User: The target is an IS110 family transposase from Flavobacteriaceae, possibly just one domain: MKNEILKLSLGVDVSKETLAVCLCRLTARLTKEFEDPFEVSNDLSGFKKLVKWLLKNASSPEDIVVVMESTGIYHEALVYHLYGEGFPVSVMQSGRVKRYAQSLDQRSKTDALDSRMLAMLGCERELALWSHQIQYYVS

The starting nanobody is: DVQLVESGGGLVQPGGSLRLSCAASESIAGIDLLAWYRQGPGEQRELVAVIRRTEKTYYADSVKGRFTISRDNAKNMVYLLMSNLRPEDTAVYYCNRIGYEPWGQGTQVTVSS

Computed backbone of the complex, before any changes:
Amino acid sequence: MKNEILKLSLGVDVSKETLAVCLCRLTARLTKEFEDPFEVSNDLSGFKKLVKWLLKNASSPEDIVVVMESTGIYHEALVYHLYGEGFPVSVMQSGRVKRYAQSLDQRSKTDALDSRMLAMLGCERELALWSHQIQYYVS
Amino acid sequence: DVQLVESGGGLVQPGGSLRLSCAASESIAGIDLLAWYRQGPGEQRELVAVIRRTEKTYYADSVKGRFTISRDNAKNMVYLLMSNLRPEDTAVYYCNRIGYEPWGQGTQVTVSS
């Protein structure tokens, strides 16, 4: 158990033109290990680069939960792309992200990059997953 | 809020076997990391076994080969089958989601001659 990885989480800080990303590994000792963060473009070229990089870190898309904050429209293309590639994706409401960040002030001793905080959240919590569903309501 | 209730503890002789049960108040089919922990007298709570939604399992070195975690999503149950029990396995055993703060009451396992 000591060397096993239980879960992988990618935090994504979405901007208009760039995606800042950070990978967190939850170990069997319940410690969190972070890769150095990096950026890719917020377009198809960047999405493909990100996907190739993610698949070097896991044998299947299902092994990595991708976590981002809902920020207007800039995250939508990425969400559809990653979902189509088979990655579990969680899109967090801004209020929940803020509450989590506040809970970390004394524990982490860092006001870390948004991508690192989101990656940590994905390792620490079972998050609701985004899905493309349409429901009809009869009134 | 999924509530998890442990049961099946008891007094058992060294070398014996015991099956712990963990009943969930809601569906566990979508819960990825379900775990058994234990806390011995004067000790910190420690991770014993983990089972993923894919049913891949992980075990602490101290119990590997003797304990088996399983999940039954249809019945909303998590199990811990403990075999070849030793006095050092004496503890209160807890079932929880990894990263979930509310703990149940646990179930006491005592291994004594």
């Amino acid at each position: 158990m000591k060397n096993e990885i239980l879960k992988l989480s990618l935090g994504v800080d979405v901007s208009k033109e760039t995606l800042a990303v950070c990978l967190c590994r939850l170990t069997a000792r319940l410690t969190k290990e972070f890769e150095d963060p990096f950026e890719v473009s917020n377009d198809l070229s960047g999405f493909k680069k990100l996907v190739k990089w993610l698949l070097k870190n896991a044998s299947s898309p299902e092994d990595i939960v991708v976590v981002m904050e809902s920020t207007g429209i800039y995250h939508e293309a990425l969400v559809y792309h990653l979902y189509g590639e088979g990655f579990p994706v969680s899109v967090m409401q801004s209020g929940r992200v803020k509450r989590y960040a506040q809970s970390l002030d004394q524990r982490s001793k860092t006001d870390a990059l948004d991508s690192r905080m989101l990656a940590m959240l994905g390792c620490e919590r079972e998050l609701a997953l985004w899905s493309h569903q349409i429901q009809y309501y009869v009134s | 809020d999924v509530q998890l209730v442990e049961s099946g503890g008891g007094l058992v002789q060294p070398g014996g076997s015991l099956r712990l049960s963990c009943a969930a108040s809601e569906s566990i089919a979508g819960i990825d990391l379900l775990a058994w922990y234990r806390q011995g007298p004067g000790e910190q709570r420690e991770l014993v076994a983990v089972i993923r939604r894919t049913e891949k399992t992980y075990y602490a070195d101290s119990v590997k080969g003797r304990f088996t975690i399983s999940r039954d999503n249809a019945k909303n149950m998590v199990y811990l089958l403990m075999s070849n029990l030793r006095p050092e396995d004496t503890a209160v055993y807890y079932c929880n989601r990894i990263g979930y703060e509310p703990w149940g009451q646990g179930t006491q396992v005592t291994v004594s001659s």

Where do they meet?

Model: Mainly at the target's N-terminal stretch, Met1 to Lys7, which the binder's CDR2, Leu33 and framework Leu47 contact. Binder Asp32 lies by target Glu126, and Ile98 rests on target Leu30. Numbering is sequential along each chain, not an antibody scheme. All structures and outcomes here are computed predictions, not experimental measurements.

User: What does the first round's mutation, Arg52Phe in CDR2, do?

Model: It is computed to be strongly unfavorable, leaving no reliable pose. Arg52 hydrogen-bonds to the backbone of target Leu6, and a phenyl ring has no donor to replace that bond.

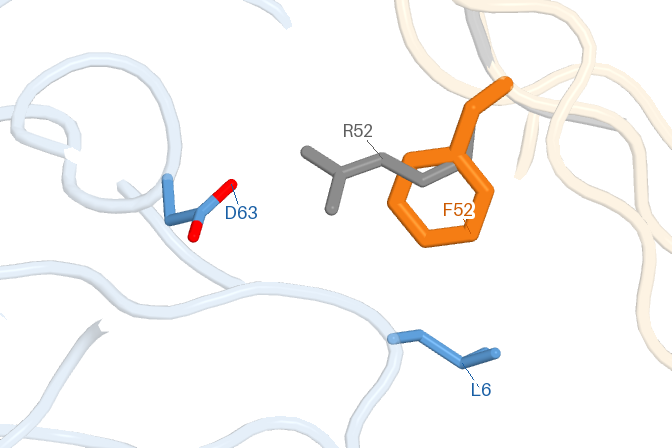
Arg52Phe overlaid on the parent's pose near target Leu6 and Asp63, with the old side chain gray, the new orange and target residues blue. In every panel, a dashed line is a polar contact in that particular model; the text goes by what most predictions agree on, which may be fewer bonds.

User: What about Tyr59Arg, also in CDR2?

Model: Predicted binding is stronger, and this becomes the parent sequence. Either residue only grazes target Met1, so local contacts don't explain the gain, though binder Arg52 now also leans on target Lys7.

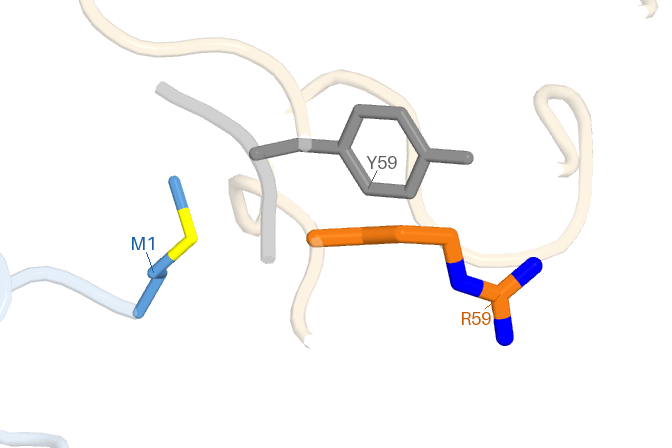
Tyr59Arg beside target Met1.

User: And next door, Tyr58Leu?

Model: The variant is a far poorer predicted binder, with no trustworthy pose. Tyr58 spreads across target Met1, Glu4 and Leu6, and leucine may be a poor substitute for that broad, flat ring.

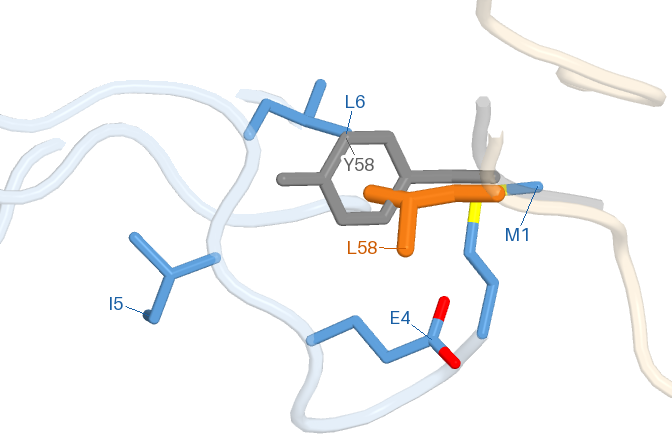
Tyr58Leu with target Met1, Glu4, Ile5 and Leu6.

User: How does Gly30Val in CDR1 fare?

Model: Predicted binding is essentially unchanged, so the parent sequence stays. Glycine and valine both just brush target Glu126, and the extra carbons apparently find nothing to cover.

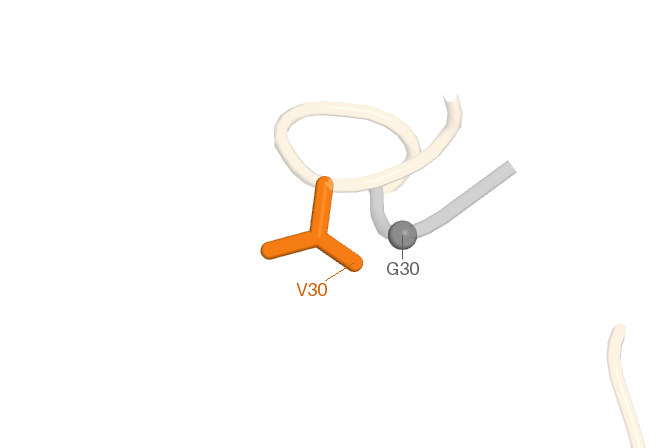
Gly30Val, with no target residue near enough to draw.

User: What happens with Arg52Lys?

Model: It is computed to be about neutral and is not kept. Lysine gives up the contact with target Lys7 but preserves the hydrogen bond to the target's Leu6 backbone. Compared with phenylalanine, this suggests that a long, positively charged donor is what counts.

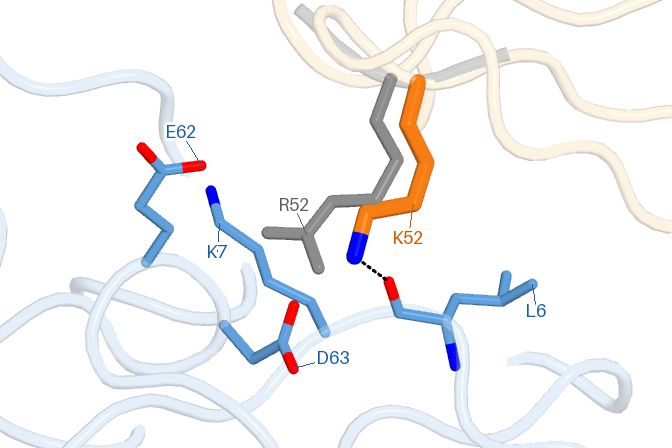
Arg52Lys among target Leu6, Lys7, Glu62 and Asp63.

User: Does Gly99Leu in CDR3 change anything?

Model: The modelled interface improves, and the mutation is carried forward. Glycine makes no lasting contact, whereas leucine settles against target Leu26, Leu30 and Glu124. Shielding the two target leucines from water is the likely benefit.

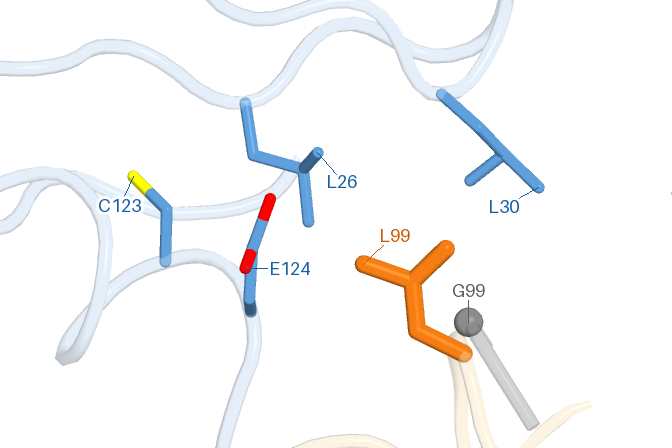
Gly99Leu with target Leu26, Leu30, Cys123 and Glu124.

User: And Arg53Gly in CDR2?

Model: This variant is predicted to bind more weakly. Arg53 only skims target Pro88 and Leu129, and glycine loses even that. So small a loss may not explain the result; glycine could also loosen the loop.

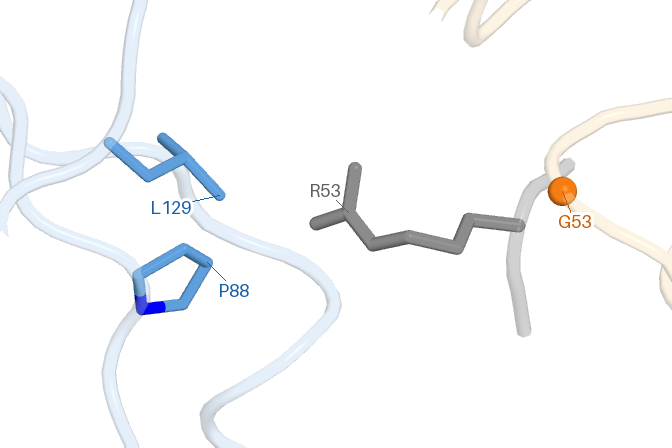
Arg53Gly near target Pro88 and Leu129.

User: What comes of Asp32Tyr in CDR1?

Model: It is computed to be favorable and joins the parent sequence. The backbone hydrogen bond to target Glu126 persists, and the ring now lies against target Lys7. Removing a negative charge near Glu126 probably helps too. Elsewhere, binder Leu33 reaches target Leu6, while Arg52 gains a salt bridge to target Glu4 and a hydrogen bond to the target's Ile5 backbone.

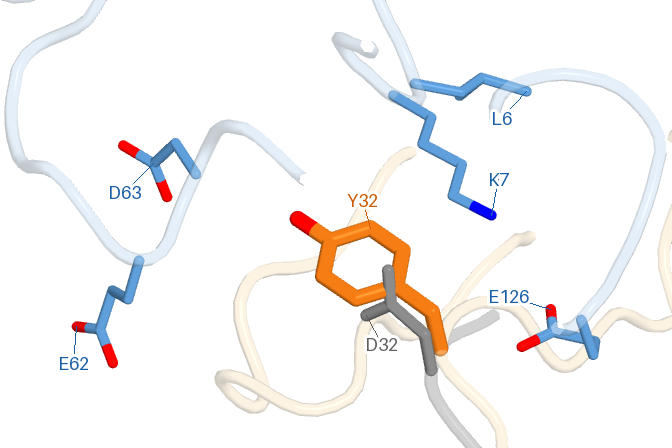
Asp32Tyr with target Leu6, Lys7, Glu62, Asp63 and Glu126.

User: How about its neighbor, Ile31Arg?

Model: Predicted binding is much weaker. Ile31 sits against target Glu126, but arginine hardly reaches it, despite the opposite charge. Despite some new contacts, binder Tyr32 loses target Lys7 and Leu33 loses target Leu6, suggesting that isoleucine helps position CDR1.

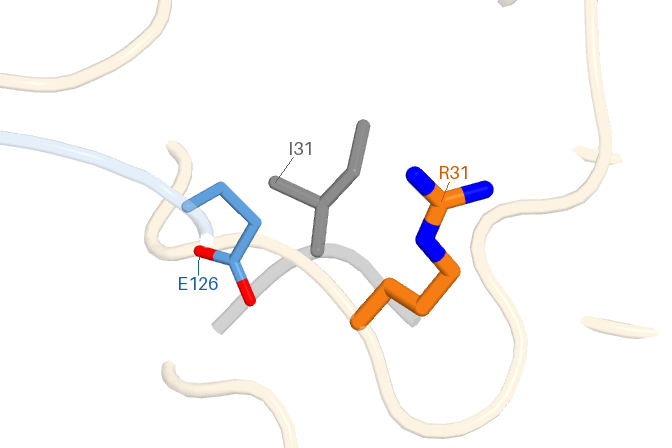
Ile31Arg beside target Glu126.

User: And Ile98Arg in CDR3?

Model: The modelled interface deteriorates sharply. Isoleucine touches target Leu30; arginine lies against target Glu126 instead, without a salt bridge. Binder Tyr100 picks up target Glu124, but this seems a poor trade for a hydrophobic contact.

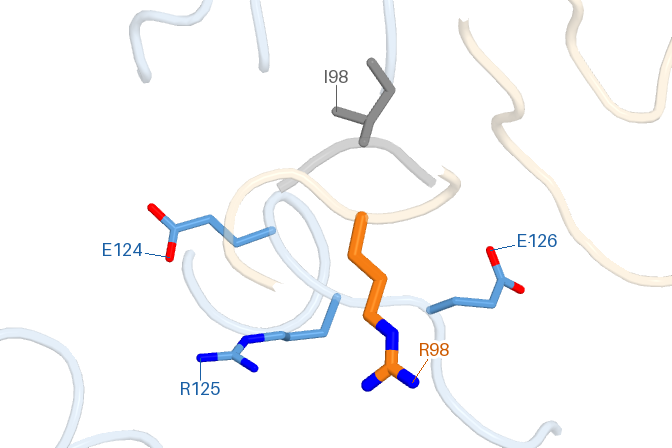
Ile98Arg near target Glu124, Arg125 and Glu126, with the old binder overlaid on the new pose.

User: What does Tyr32Glu give?

Model: A much poorer predicted binder. Glutamate keeps the backbone bond to target Glu126 and the contact with target Lys7, and also touches target Val65. However, it presses a negative charge against Glu126, a plausible penalty, and binder Arg52 loses its salt bridge to target Glu4.

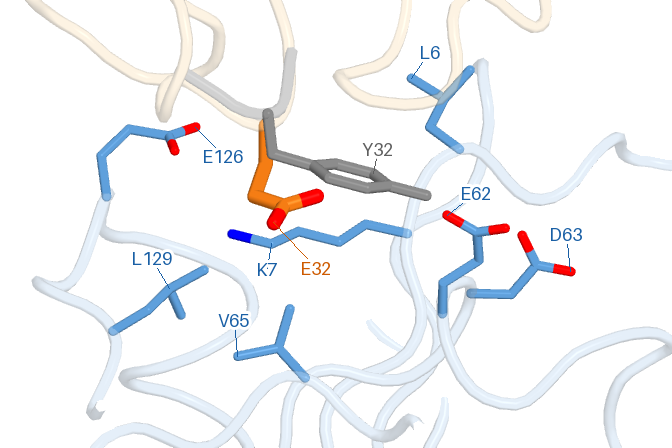
Tyr32Glu amid target Lys7, Val65, Glu126 and their neighbors.

User: What is the effect of Leu33Val in CDR1?

Model: Predicted binding is far weaker, and no dependable pose emerges. Leu33 nestles against target Leu6 and Lys7 while its backbone hydrogen-bonds to target Glu126. Valine is also hydrophobic, but shorter and branched next to the backbone, so shape probably matters here.

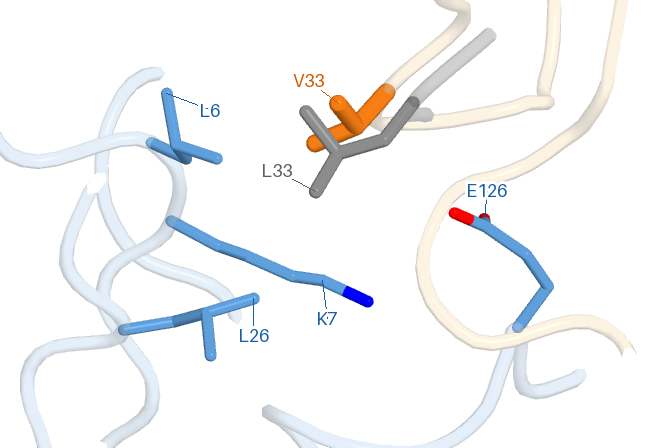
Leu33Val with target Leu6, Lys7, Leu26 and Glu126.

User: And Arg53Phe + Tyr58Leu together?

Model: The pair is computed to be unfavorable. Phe53 rests on target Pro88, which arginine only grazes. Leu58 keeps target Glu4 and Leu6 but loses target Ala28, which Tyr58 reaches in this parent sequence. A few contacts form elsewhere, but the salt bridge from binder Arg52 to target Glu4 breaks. Leu58's earlier result makes it a suspect, though this round cannot separate the two mutations.

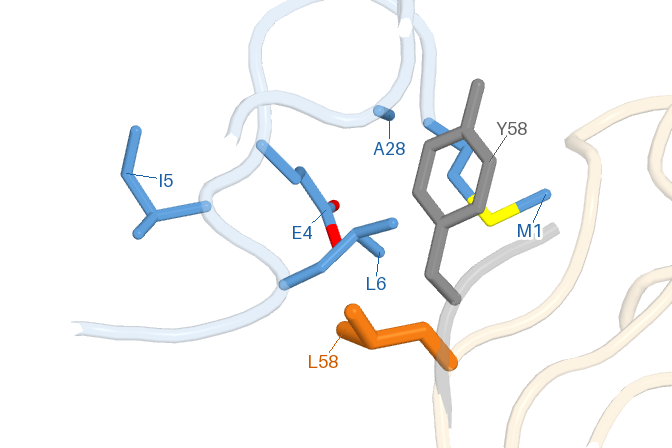
The Tyr58Leu mutation with target Met1, Glu4, Ile5, Leu6 and Ala28.

User: What about Leu33Arg?

Model: It is predicted to bind far more weakly, and its placement is uncertain. A long, charged side chain replaces the leucine lying on target Leu6 and Lys7. Together with valine's result, this suggests the spot needs both leucine's shape and its nonpolar character.

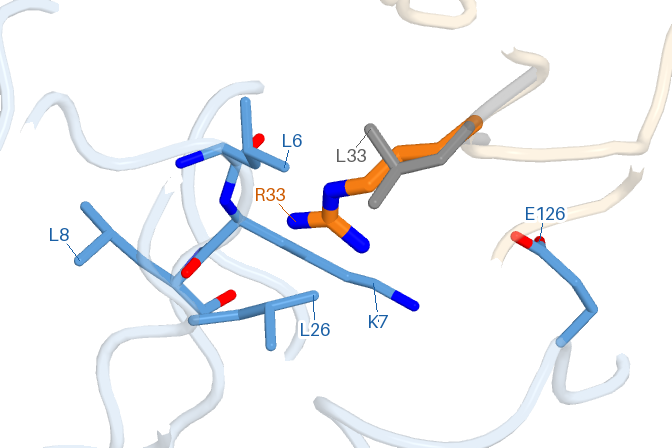
Leu33Arg overlaid on the parent's pose near target Leu6, Lys7, Leu8, Leu26 and Glu126.

User: How does Tyr32Arg do?

Model: The modelled interface deteriorates badly. Arginine leaves target Lys7 to form a salt bridge and a backbone hydrogen bond with target Glu62, and binder Arg53 pairs with Glu62 too. Meanwhile, binder Leu33 loses its backbone bond to target Glu126, and binder Lys56 its salt bridge to target Asp63. Position 32 appears to prefer a neutral ring to either charge.

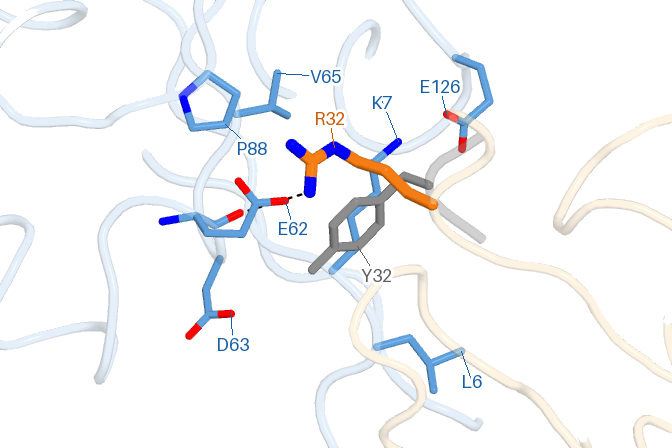
Tyr32Arg among target Lys7, Glu62, Asp63, Glu126 and nearby residues.

User: And the combination Tyr32Phe + Ile98Val?

Model: This variant is predicted to bind more tightly and becomes the parent sequence. Phe32 retains tyrosine's contacts and adds target Val65, Pro88 and Leu129, a nonpolar patch that may suit a ring without a hydroxyl. Val98 loosens isoleucine's hold on target Leu30, only brushing it and target Leu26 and Glu124. Binder Tyr100 now lies against target Arg125 and Glu126, hydrogen-bonding to the latter's backbone. Neither mutation appears alone, so neither can take the credit.

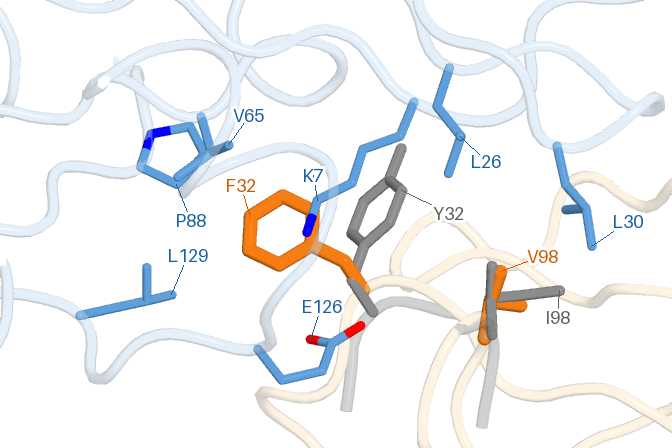
Tyr32Phe + Ile98Val with target Lys7, Leu26, Leu30, Val65, Pro88, Glu126 and Leu129.

User: What does Val50Ile in CDR2 do?

Model: It is computed to be highly unfavorable. Both residues touch target Leu6, yet binder Tyr100 loses its contacts with target Arg125 and Glu126. The extra carbon may shift how the nanobody sits, though the local contact doesn't show why.

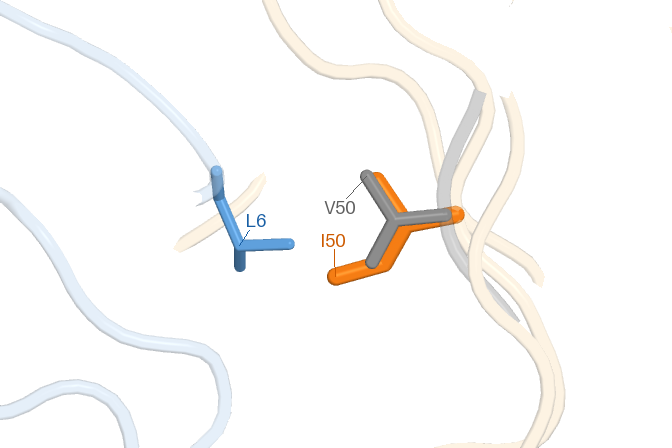
Val50Ile against target Leu6.

User: And Arg52Ser?

Model: Predicted binding is much weaker. Serine makes no stable contact, giving up the salt bridge to target Glu4 and the hydrogen bonds to the target's Ile5 and Leu6 backbone; it is presumably too short. Binder Tyr100 again lets go of the target, and a new salt bridge from binder Arg53 to target Glu62 does not compensate.

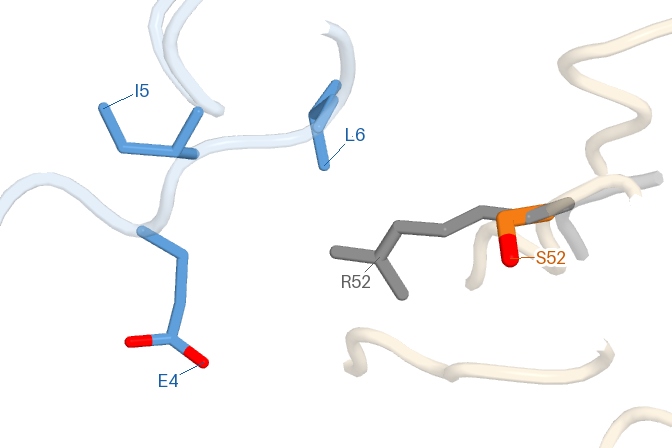
Arg52Ser with target Glu4, Ile5 and Leu6.

User: Which design comes out best?

Model: The one carrying Asp32Phe + Tyr59Arg + Ile98Val + Gly99Leu relative to the start. It is a far better predicted binder, with a confidently modelled interface: DVQLVESGGGLVQPGGSLRLSCAASESIAGIFLLAWYRQGPGEQRELVAVIRRTEKTYRADSVKGRFTISRDNAKNMVYLLMSNLRPEDTAVYYCNRVLYEPWGQGTQVTVSS

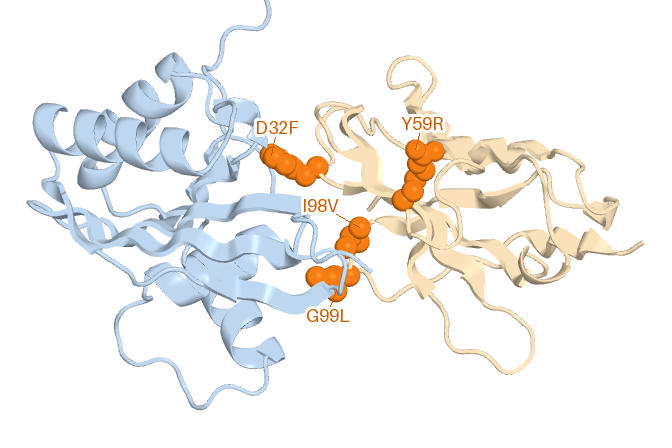
The final complex, with the target pale blue, the binder pale orange and side chains that differ from the start as orange spheres.

User: So what does this target want from a binder?

Model: The predictions favor close nonpolar packing, supported by backbone hydrogen bonds. Around target Leu6 and Lys7, that means binder Leu33, Val50 and Tyr58. Binder position 52 needs a long, positive donor, arginine or probably lysine, to reach the backbone there. Position 32 suits a neutral aromatic ring, with phenylalanine covering target Val65, Pro88 and Leu129. Binder Leu99 covers target Leu26 and Leu30, beside a nonpolar residue at 98. Binder Ile31, Tyr100 and the backbone of 32 and 33 hold target Glu126. Arg59 is also favored, for unclear reasons.

The predictions argue against either charge at binder position 32, arginine at 31, 33 or 98, phenylalanine or serine at 52, and glycine at 53. Nearby acidic target residues do not guarantee that arginine helps, and even conservative swaps at 33 and 50 carry a large computed cost.